Replacements in an antibody Fv against diadenosine tetraphosphate hydrolase

The target was diadenosine tetraphosphate hydrolase from Bacillaceae.

Target sequence: MDCLICAKHFQNNNILYQDDYWVLTHGPVQSQLLGYLYLEPKRHVENWTEFTDEELRELGPLIKKVETAIQSLIPIERLYSVTISEAVRHIHLHLIPRFEGLNVKGLALIEQATQQKSQSKELSEKDYELFIKKLKEQL

Starting Fv, with heavy (HC) and light (LC) chains each numbered sequentially: VH: EVKLVESGGGLVKPGGSLKLSCAASGFLFKYYWMSWVRQSPEKRLEWVAEVDEDGSLKYYPDTVTGRFTISRDNAKNILYLEMSSLRSEDTAMYYCTRANYDYDFPKGFDYWGQGTLVTVSA VL: DILLTQSPASLSASVGETVTITCRASENINDFLAWYQQKQGKSPQLLVYNADNLAEGVPSRFSGSGSDTQFSLKINTLQPEDFGTYYCQHSSVTSITFGGGTKLEIK

Backbone model:
């Protein structure tokens, strides 16, 4: 199958966390949004009805674990979870944090993050990598 | 400021080989897909290679598969294109490009270098 | 392979005019289409991604539209710096193709 997510799971060394059913990877760096993550099933699943009950039972606790880990590092008000999966049909969740004090929220934040419209260049490579390292430690 | 600087172009005979380099700066290089796009003398653009963040995934069109190899050195922030069995139709300006993909909102090539000229001629 | 057909191949216009350039895909590509501008002697620059999103720093006189197989780039109130060649591109990881280009010349 020519699935980008399947290929990245097989080859990608930048996995933040994985268990028997799920993989957590960093979201697009271009969005400049620390804590923006992808949550992806290991198995190629294109529709929610294709999940096993076992896979689904693992999902809720994992999202809670992820939000807890992010909150321990950055004060956030919300963790948005968005499923679209139209370009890459392998189901994936965009986990998008809304920081405390952030002026943009809701659909505007989701659009800005997923389309990488936030063009702030203030995050350094050092700051980003330190955050990723600490996040891995909390997971 | 994002900066991409290609080098290594030149004149080469058919069947020859050449290695292009692209020095990258001003962004988190190891977190971006990188690509090579060439422009023929007739001004047609053609994508010729792409590599993921850590160099594990590489993609090529049929026109260059088996002859071109893309690679990257994330410690030095350099993108490479090794070209072999070169043909006259490979004559082009070769651009290093930064690819910016989201699973749902592909963004294309948001930064391009100045290009390096490759001429394949007897 | 997805074929992108741009029209017109060339176009003459005056400063202050509004022009529209089209790109047709051989099959449905949703909204995964980008537009690039290339000025004489320069490398291409991204103008529009996902059919209708302006890239950073691109003036609002540019707009993209369309979906599926039919796409347009509109340039309102042409400026002297807008003359050059415009390319559309199917934005996919494994299937990346460009249109043949549209040369926009000053009349």
């Amino acid at each position: 199958m020519d699935c980008l997510i399947c290929a990245k799971h097989f080859q990608n060394n930048n996995i933040l966390y994985q268990d028997d059913y799920w993989v957590l990877t960093h979201g697009p760096v271009q969005s400049q949004l620390l804590g923006y993550l992808y949550l992806e099933p290991k198995r190629h699943v294109e529709n929610w009805t294709e999940f096993t009950d076992e896979e689904l039972r693992e999902l809720g606790p994992l999202i809670k674990k992820v939000e807890t880990a992010i909150q321990s590092l950055i004060p956030i008000e919300r963790l948005y979870s968005v499923t679209i999966s139209e370009a890459v049909r392998h189901i994936h969740l965009h986990l998008i944090p809304r920081f405390e004090g952030l002026n943009v929220k809701g659909l505007a934040l989701i659009e800005q993050a997923t389309q990488q419209k936030s063009q702030s260049k203030e995050l350094s490579e050092k700051d980003y990598e330190l955050f990723i390292k600490k996040l891995k430690e909390q997971l | 400021e994002v900066k991409l600087v290609e080098s290594g172009g030149g004149l080469v005979k058919p069947g020859g080989s050449l290695k292009l380099s692209c020095a990258a700066s001003g962004f988190l290089f190891k977190y971006y897909w990188m690509s090579w796009v060439r422009q023929s003398p007739e001004k047609r653009l053609e994508w010729v290679a792409e590599v993921d963040e850590d160099g594990s995934l590489k993609y090529y069109p049929d026109t260059v598969t088996g002859r071109f190899t893309i690679s990257r050195d994330n410690a030095k922030n350099i993108l490479y294109l090794e070209m072999s069995s070169l043909r006259s139709e490979d004559t082009a300006m070769y651009y290093c490009t930064r690819a910016n993909y989201d699973y749902d909102f592909p963004k294309g090539f948001d930064y391009w270098g100045q290009g390096t000229l490759v001429t394949v001629s007897a | 392979d997805i074929l992108l057909t741009q029209s017109p191949a060339s176009l003459s216009a005056s400063v202050g005019e509004t022009v529209t350039i089209t790109c047709r895909a051989s099959e449905n590509i949703n909204d995964f289409l980008a537009w690039y501008q290339q000025k004489q002697g320069k490398s291409p620059q991204l103008l529009v991604y996902n059919a209708d999103n302006l890239a950073e720093g691109v003036p609002s006189r540019f707009s993209g539209s369309g979906s599926d197989t039919q796409f347009s780039l509109k340039i309102n109130t042409l400026q002297p710096e807008d003359f050059g060649t415009y390319y559309c591109q199917h934005s996919s990881v494994t299937s990346i193709t460009f249109g043949g280009g549209t040369k926009l010349e000053i009349k």

All structures were predicted and all effects came from comparing the modelled interfaces, so nothing was measured.

The first mutant carried glutamine in place of HC Tyr32, isoleucine in place of HC Trp33, and glycine in place of both HC Asp104 and LC Asn53. It ranked far lower than the starting design. HC Asp104 had hydrogen-bonded to the target's His92 and His94 and to the backbone of its Ser85 and Glu86, while the other three had contacted target Gln30, Leu4 and Lys117. The mutant could not be placed reliably, leaving its contacts unknown.

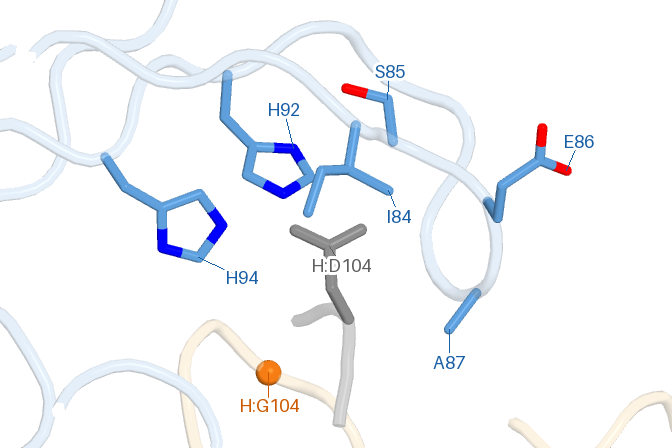
Glycine (orange) in place of HC Asp104 (gray), overlaid on the starting pose, with target Ser85, Glu86, His92 and His94 (blue). In every panel, a dashed line is a polar contact in that particular model; the text counts only contacts that most of the models share.

Histidine in place of HC Tyr31, lysine in place of HC Glu53, arginine in place of HC Ser56 and serine in place of HC Asp102 were together predicted to impair binding severely. No dependable pose emerged. HC Glu53 had formed a salt bridge with target Lys8, so charge repulsion may have contributed, as may removal of the carboxylate that bonded to target Tyr38.

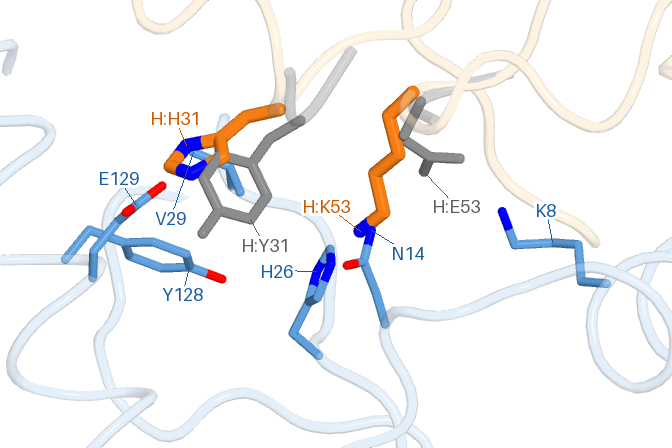
Histidine in place of HC Tyr31 and lysine in place of HC Glu53, overlaid on the starting pose, with target Lys8, Val29 and Glu129.

Asparagine in place of HC Asp104, alone, was computed to be highly unfavorable. The amide still bonded to target His92, His94 and the nearby backbone, so these contacts did not explain the drop. The negative charge itself probably mattered beside the two histidines.

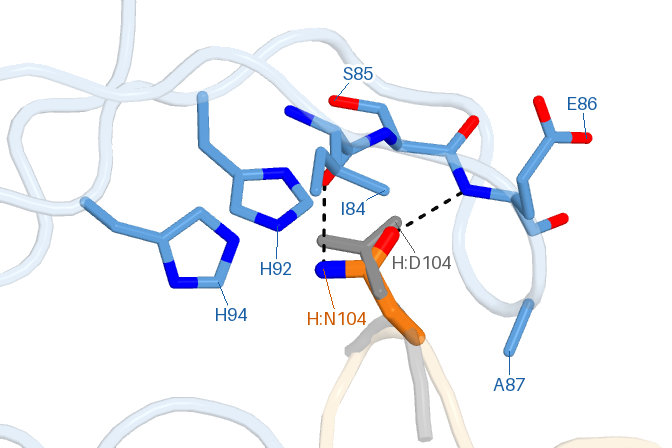
Asparagine in place of HC Asp104, with target Ile84, Ser85, Glu86, His92 and His94.

Arginine in place of HC Tyr103 was predicted to improve binding and was carried forward. Tyrosine had hydrogen-bonded to target Glu40, whereas arginine formed a salt bridge with it. Packing against target Ile5, Tyr38 and His92 persisted, as did a backbone hydrogen bond with target Val88. The long side chain apparently filled much of the same space while delivering a complementary charge.

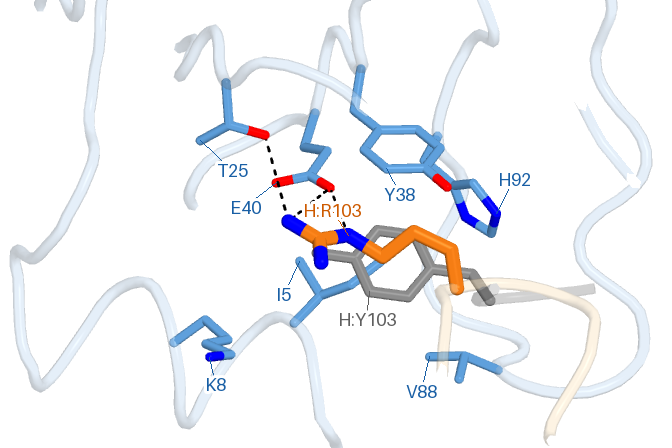
Arginine in place of HC Tyr103, with target Ile5, Tyr38, Glu40 and His92.

With histidine in place of HC Tyr31, the next mutant ranked higher and became the best design so far. The smaller ring stayed against target Val29, and its backbone still bonded to target Gln30, but packing with target Glu125 and Tyr128 disappeared. Elsewhere, HC Asp104 gained contact with target Ile84. These changes offered no clear reason for the gain.

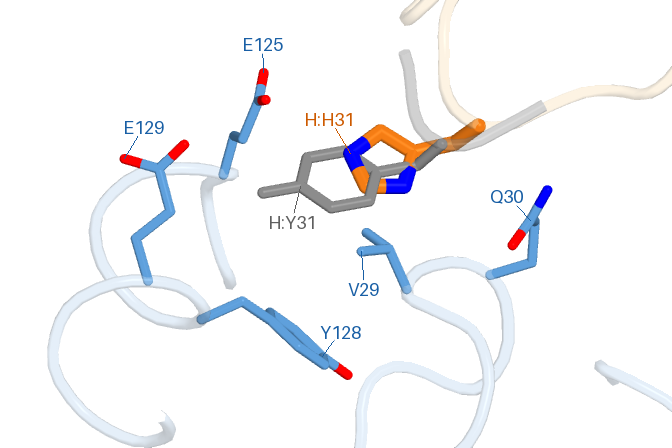
Histidine in place of HC Tyr31, with target Val29, Gln30, Glu125 and Tyr128.

Tryptophan in place of HC Tyr32 left predicted binding essentially unchanged and was not retained. Both rings lay against target Gln30, and the larger one found no further partner.

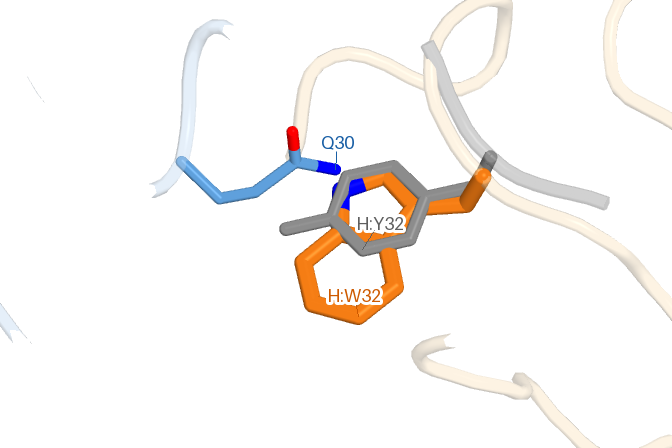
Tryptophan in place of HC Tyr32, with target Gln30.

Asparagine in place of HC Tyr32, phenylalanine in place of HC Asp54, glycine in place of HC Ser56 and glutamine in place of HC Arg103 were jointly computed to be unfavorable. Glutamine preserved arginine's packing but offered target Glu40 only a neutral hydrogen bond. Phenylalanine traded a hydrogen bond to target Asn13 for packing, and HC Asp52 and HC Glu53 lost their salt bridges to target Lys8. Poorer charge pairing was a plausible cause, although no replacement was isolated.

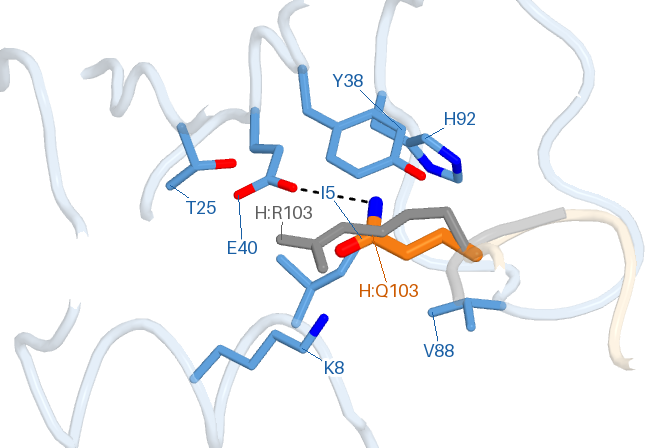
Glutamine in place of HC Arg103, with target Ile5, Tyr38, Glu40 and His92.

Another mutant combined glutamate in place of HC Asp104, arginine in place of HC Gly108, leucine in place of HC Phe109 and asparagine in place of LC Val93. The set was computed to be favorable, and all four were kept. HC Glu104 preserved the charge and the bonds to target His92 and His94, losing a bond to the target's Glu86 backbone but reaching its Thr114. Where LC Val93 had touched only target Leu4, asparagine also met target Asp2 and Cys3 and bonded to the backbone of target Met1. LC Thr94 gained a hydrogen bond to target Asp2. HC Arg108 merely grazed target Gln115, and HC Leu109 made no consistent contact. Either the longer acid or the polar contacts at the target's N-terminus could have helped, but the contributions were inseparable.

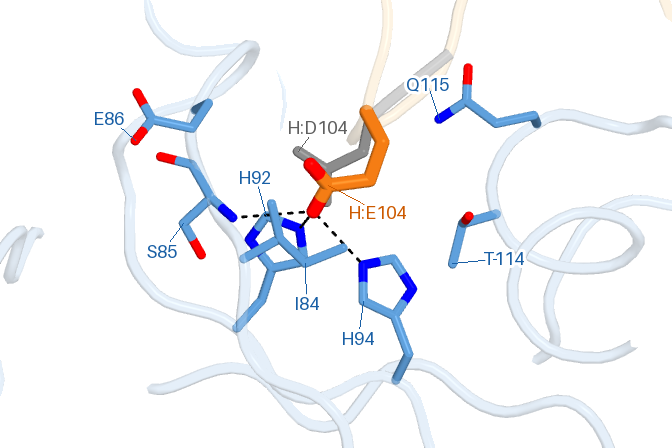
Glutamate in place of HC Asp104, with target Ser85, His92, His94 and Thr114.

Tryptophan in place of both HC Tyr32 and HC Glu104, with methionine in place of HC Leu57 and valine in place of LC Tyr49, ranked far lower than the best design so far. The complex could not be modelled with confidence. A bulky, uncharged ring where the acid had met the target's histidines was a likely, though unproven, cause.

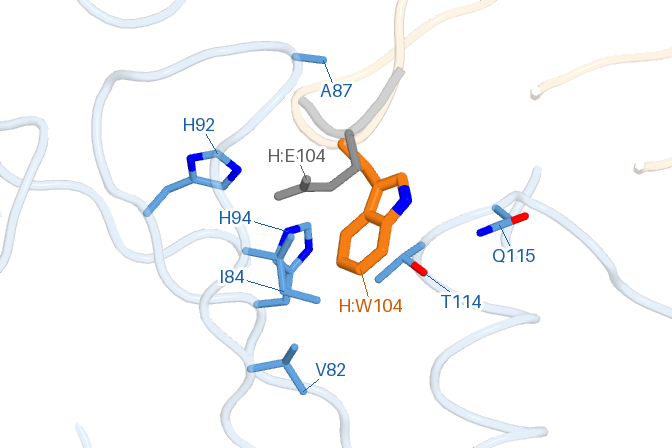
Tryptophan in place of HC Glu104, with target Ile84, His92, His94 and Thr114.

Next came asparagine in place of both HC His31 and HC Glu104, tyrosine in place of LC Asn93 and phenylalanine in place of LC Thr94. This combination was predicted to impair binding greatly. HC Asn104 bonded to target Tyr36 and Tyr38 instead of the histidines. The two LC aromatics rested on the target's N-terminal segment without the former hydrogen bonds to its Met1 and Asp2. Either loss of polar contacts could have been costly.

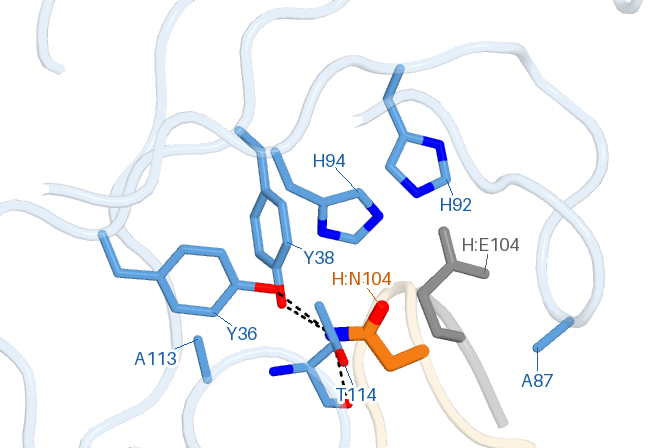
Asparagine in place of HC Glu104, with target Tyr36, Tyr38, His92 and His94.

A mutant with alanine in place of HC His31, tyrosine in place of both HC Arg103 and LC Phe32, and serine in place of LC Asn93 ranked much lower. Alanine gave up packing with target Val29 and Glu125, and serine made less contact with the target's N-terminus. HC Tyr103 packed broadly but lacked the salt bridge to target Glu40, which fitted the earlier preference for arginine.

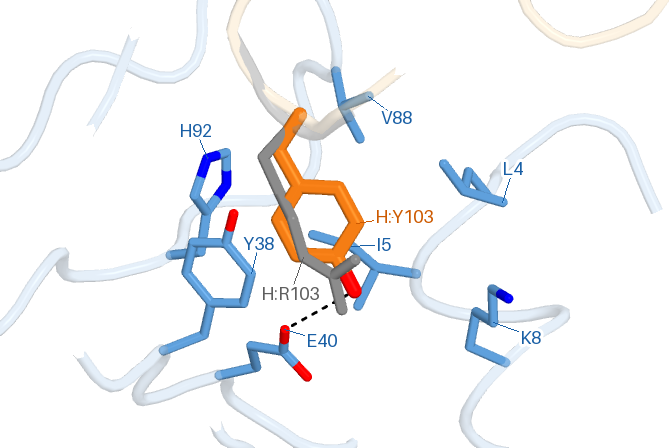
Tyrosine in place of HC Arg103, with target Leu4, Tyr38, Glu40 and Val88.

Histidine in place of HC Leu28, leucine in place of HC Arg103, aspartate in place of LC Asn50 and lysine in place of LC Ser92 were computed to be strongly unfavorable as a group. HC Leu103 packed among target Leu4, Ile5, Tyr38, Val88 and His92 but could not pair with target Glu40. The other three positions had been only marginally in contact, making the missing salt bridge the leading suspect.

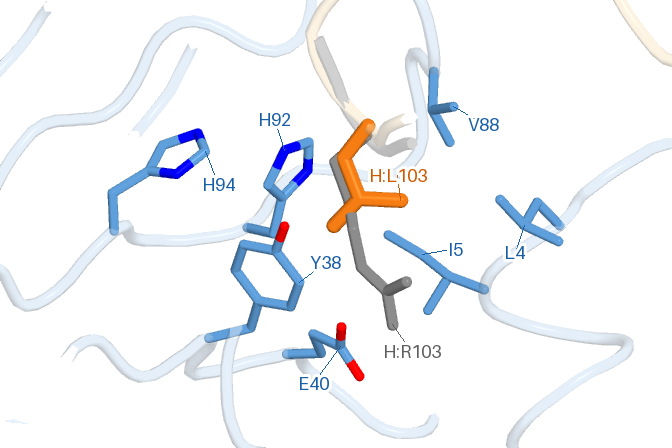
Leucine in place of HC Arg103, with target Ile5, Tyr38, Glu40 and Val88.

Leucine in place of HC Asp54 was computed to be roughly neutral and was set aside. Aspartate had only brushed target Asn13 and Asn14. Leucine settled against target Gln11 and Asn13, but HC Ser56 lost its own contact with that glutamine, perhaps cancelling any benefit.

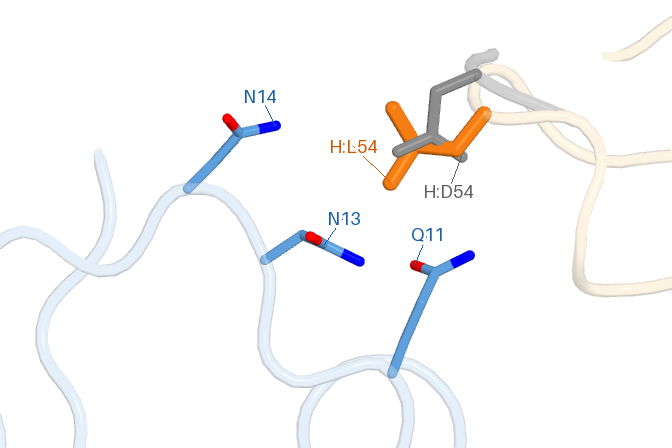
Leucine in place of HC Asp54, with target Gln11, Asn13 and Asn14.

Asparagine in place of HC Leu28 was predicted to impair binding. Leucine had made glancing contact with target Val29 and Glu125, and asparagine kept only the latter. So small a difference did not readily explain the result.

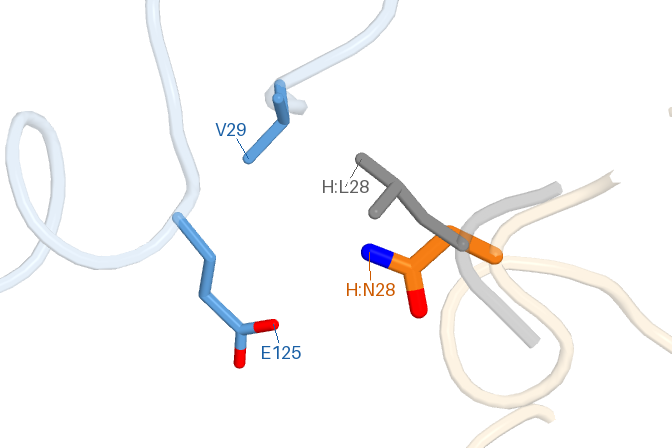
Asparagine in place of HC Leu28, with target Val29 and Glu125.

Tyrosine in place of each of HC His31, HC Arg103 and HC Phe105, plus aspartate in place of HC Glu104, ranked far lower. The pose shifted, the salt bridge to target Glu40 disappeared, and LC Asn93 lost its bond to target Met1. Three of the replacements restored starting residues, probably undoing earlier gains despite a new hydrogen bond from HC Tyr105 to target Gln115.

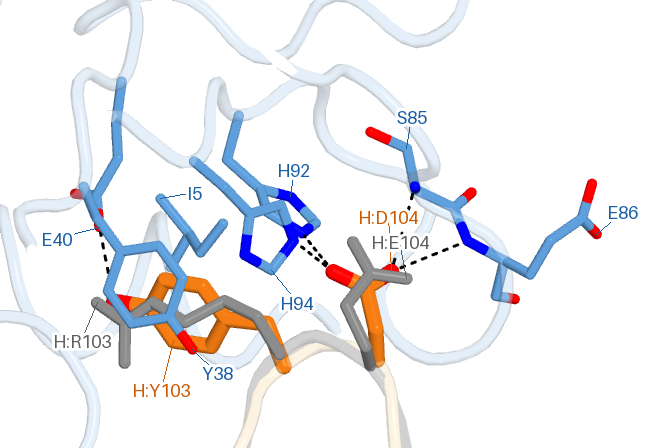
Tyrosine in place of HC Arg103 and aspartate in place of HC Glu104, with target Glu40, His92 and His94.

Histidine in place of HC Tyr32, phenylalanine in place of HC Tyr59, threonine in place of HC Arg103 and arginine in place of LC Asn30 gave a mutant computed to be unfavorable. The short threonine bonded to target His92 but no longer reached target Ile5 or Glu40. LC Arg30 gained a salt bridge with target Glu86, although the like charge of nearby target Arg89 may have offset it.

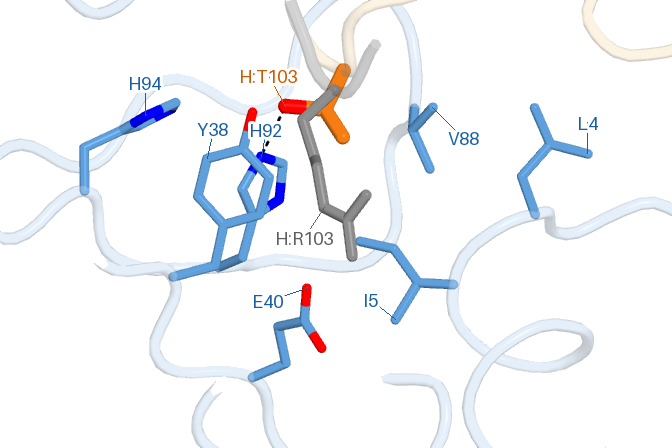
Threonine in place of HC Arg103, with target Tyr38, Glu40, Val88 and His92.

Aspartate in place of LC Asn53 ranked about level with the best design so far and was not adopted. Both residues only skimmed target Lys117, and the added charge produced no salt bridge.

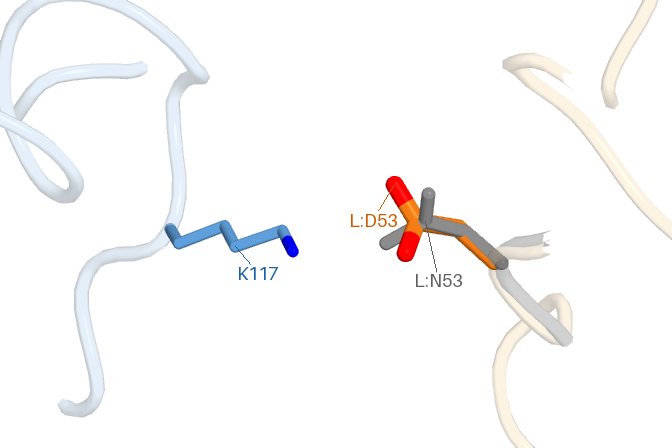
Aspartate in place of LC Asn53, with target Lys117.

The best design overall carried HC His31, HC Arg103, HC Glu104, HC Arg108, HC Leu109 and LC Asn93. It ranked far higher than the starting design, and its interface was predicted with confidence.

Final sequence: VH: EVKLVESGGGLVKPGGSLKLSCAASGFLFKHYWMSWVRQSPEKRLEWVAEVDEDGSLKYYPDTVTGRFTISRDNAKNILYLEMSSLRSEDTAMYYCTRANYDREFPKRLDYWGQGTLVTVSA VL: DILLTQSPASLSASVGETVTITCRASENINDFLAWYQQKQGKSPQLLVYNADNLAEGVPSRFSGSGSDTQFSLKINTLQPEDFGTYYCQHSSNTSITFGGGTKLEIK

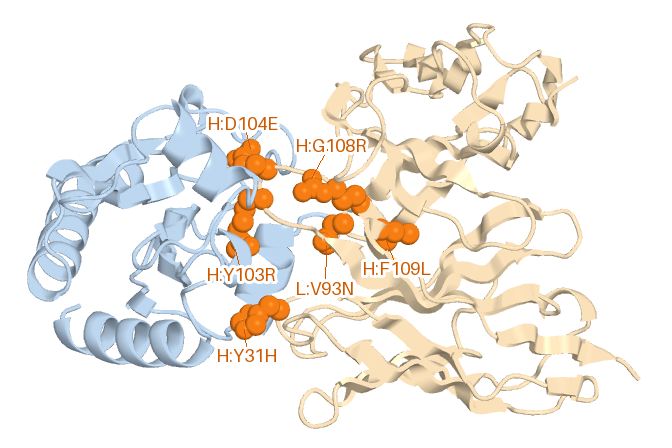
The final complex, with the target pale blue, the binder pale orange and side chains that differ from the start as orange spheres.

Taken together, the predictions favored adjacent, opposite charges in the third HC complementarity-determining loop. HC position 103 did best with arginine, which lay along target Ile5, Tyr38 and His92 and paired with target Glu40. HC position 104 called for an acid facing target His92 and His94, although glutamate outranked aspartate only alongside other replacements. Around this core, histidine was preferred to tyrosine at HC position 31, and leucine to asparagine at HC position 28. Combined mutants more tentatively supported acids at HC positions 52 and 53 opposite target Lys8, and hydrogen-bonding side chains at LC positions 93 and 94 along the target's N-terminus. A larger ring at HC position 32, a hydrophobic residue at HC position 54 and an acid at LC position 53 brought no predicted gain. Above all, the predictions argued against removing either central charge, since every mutant that did so ranked lower, even when packing or hydrogen bonds survived.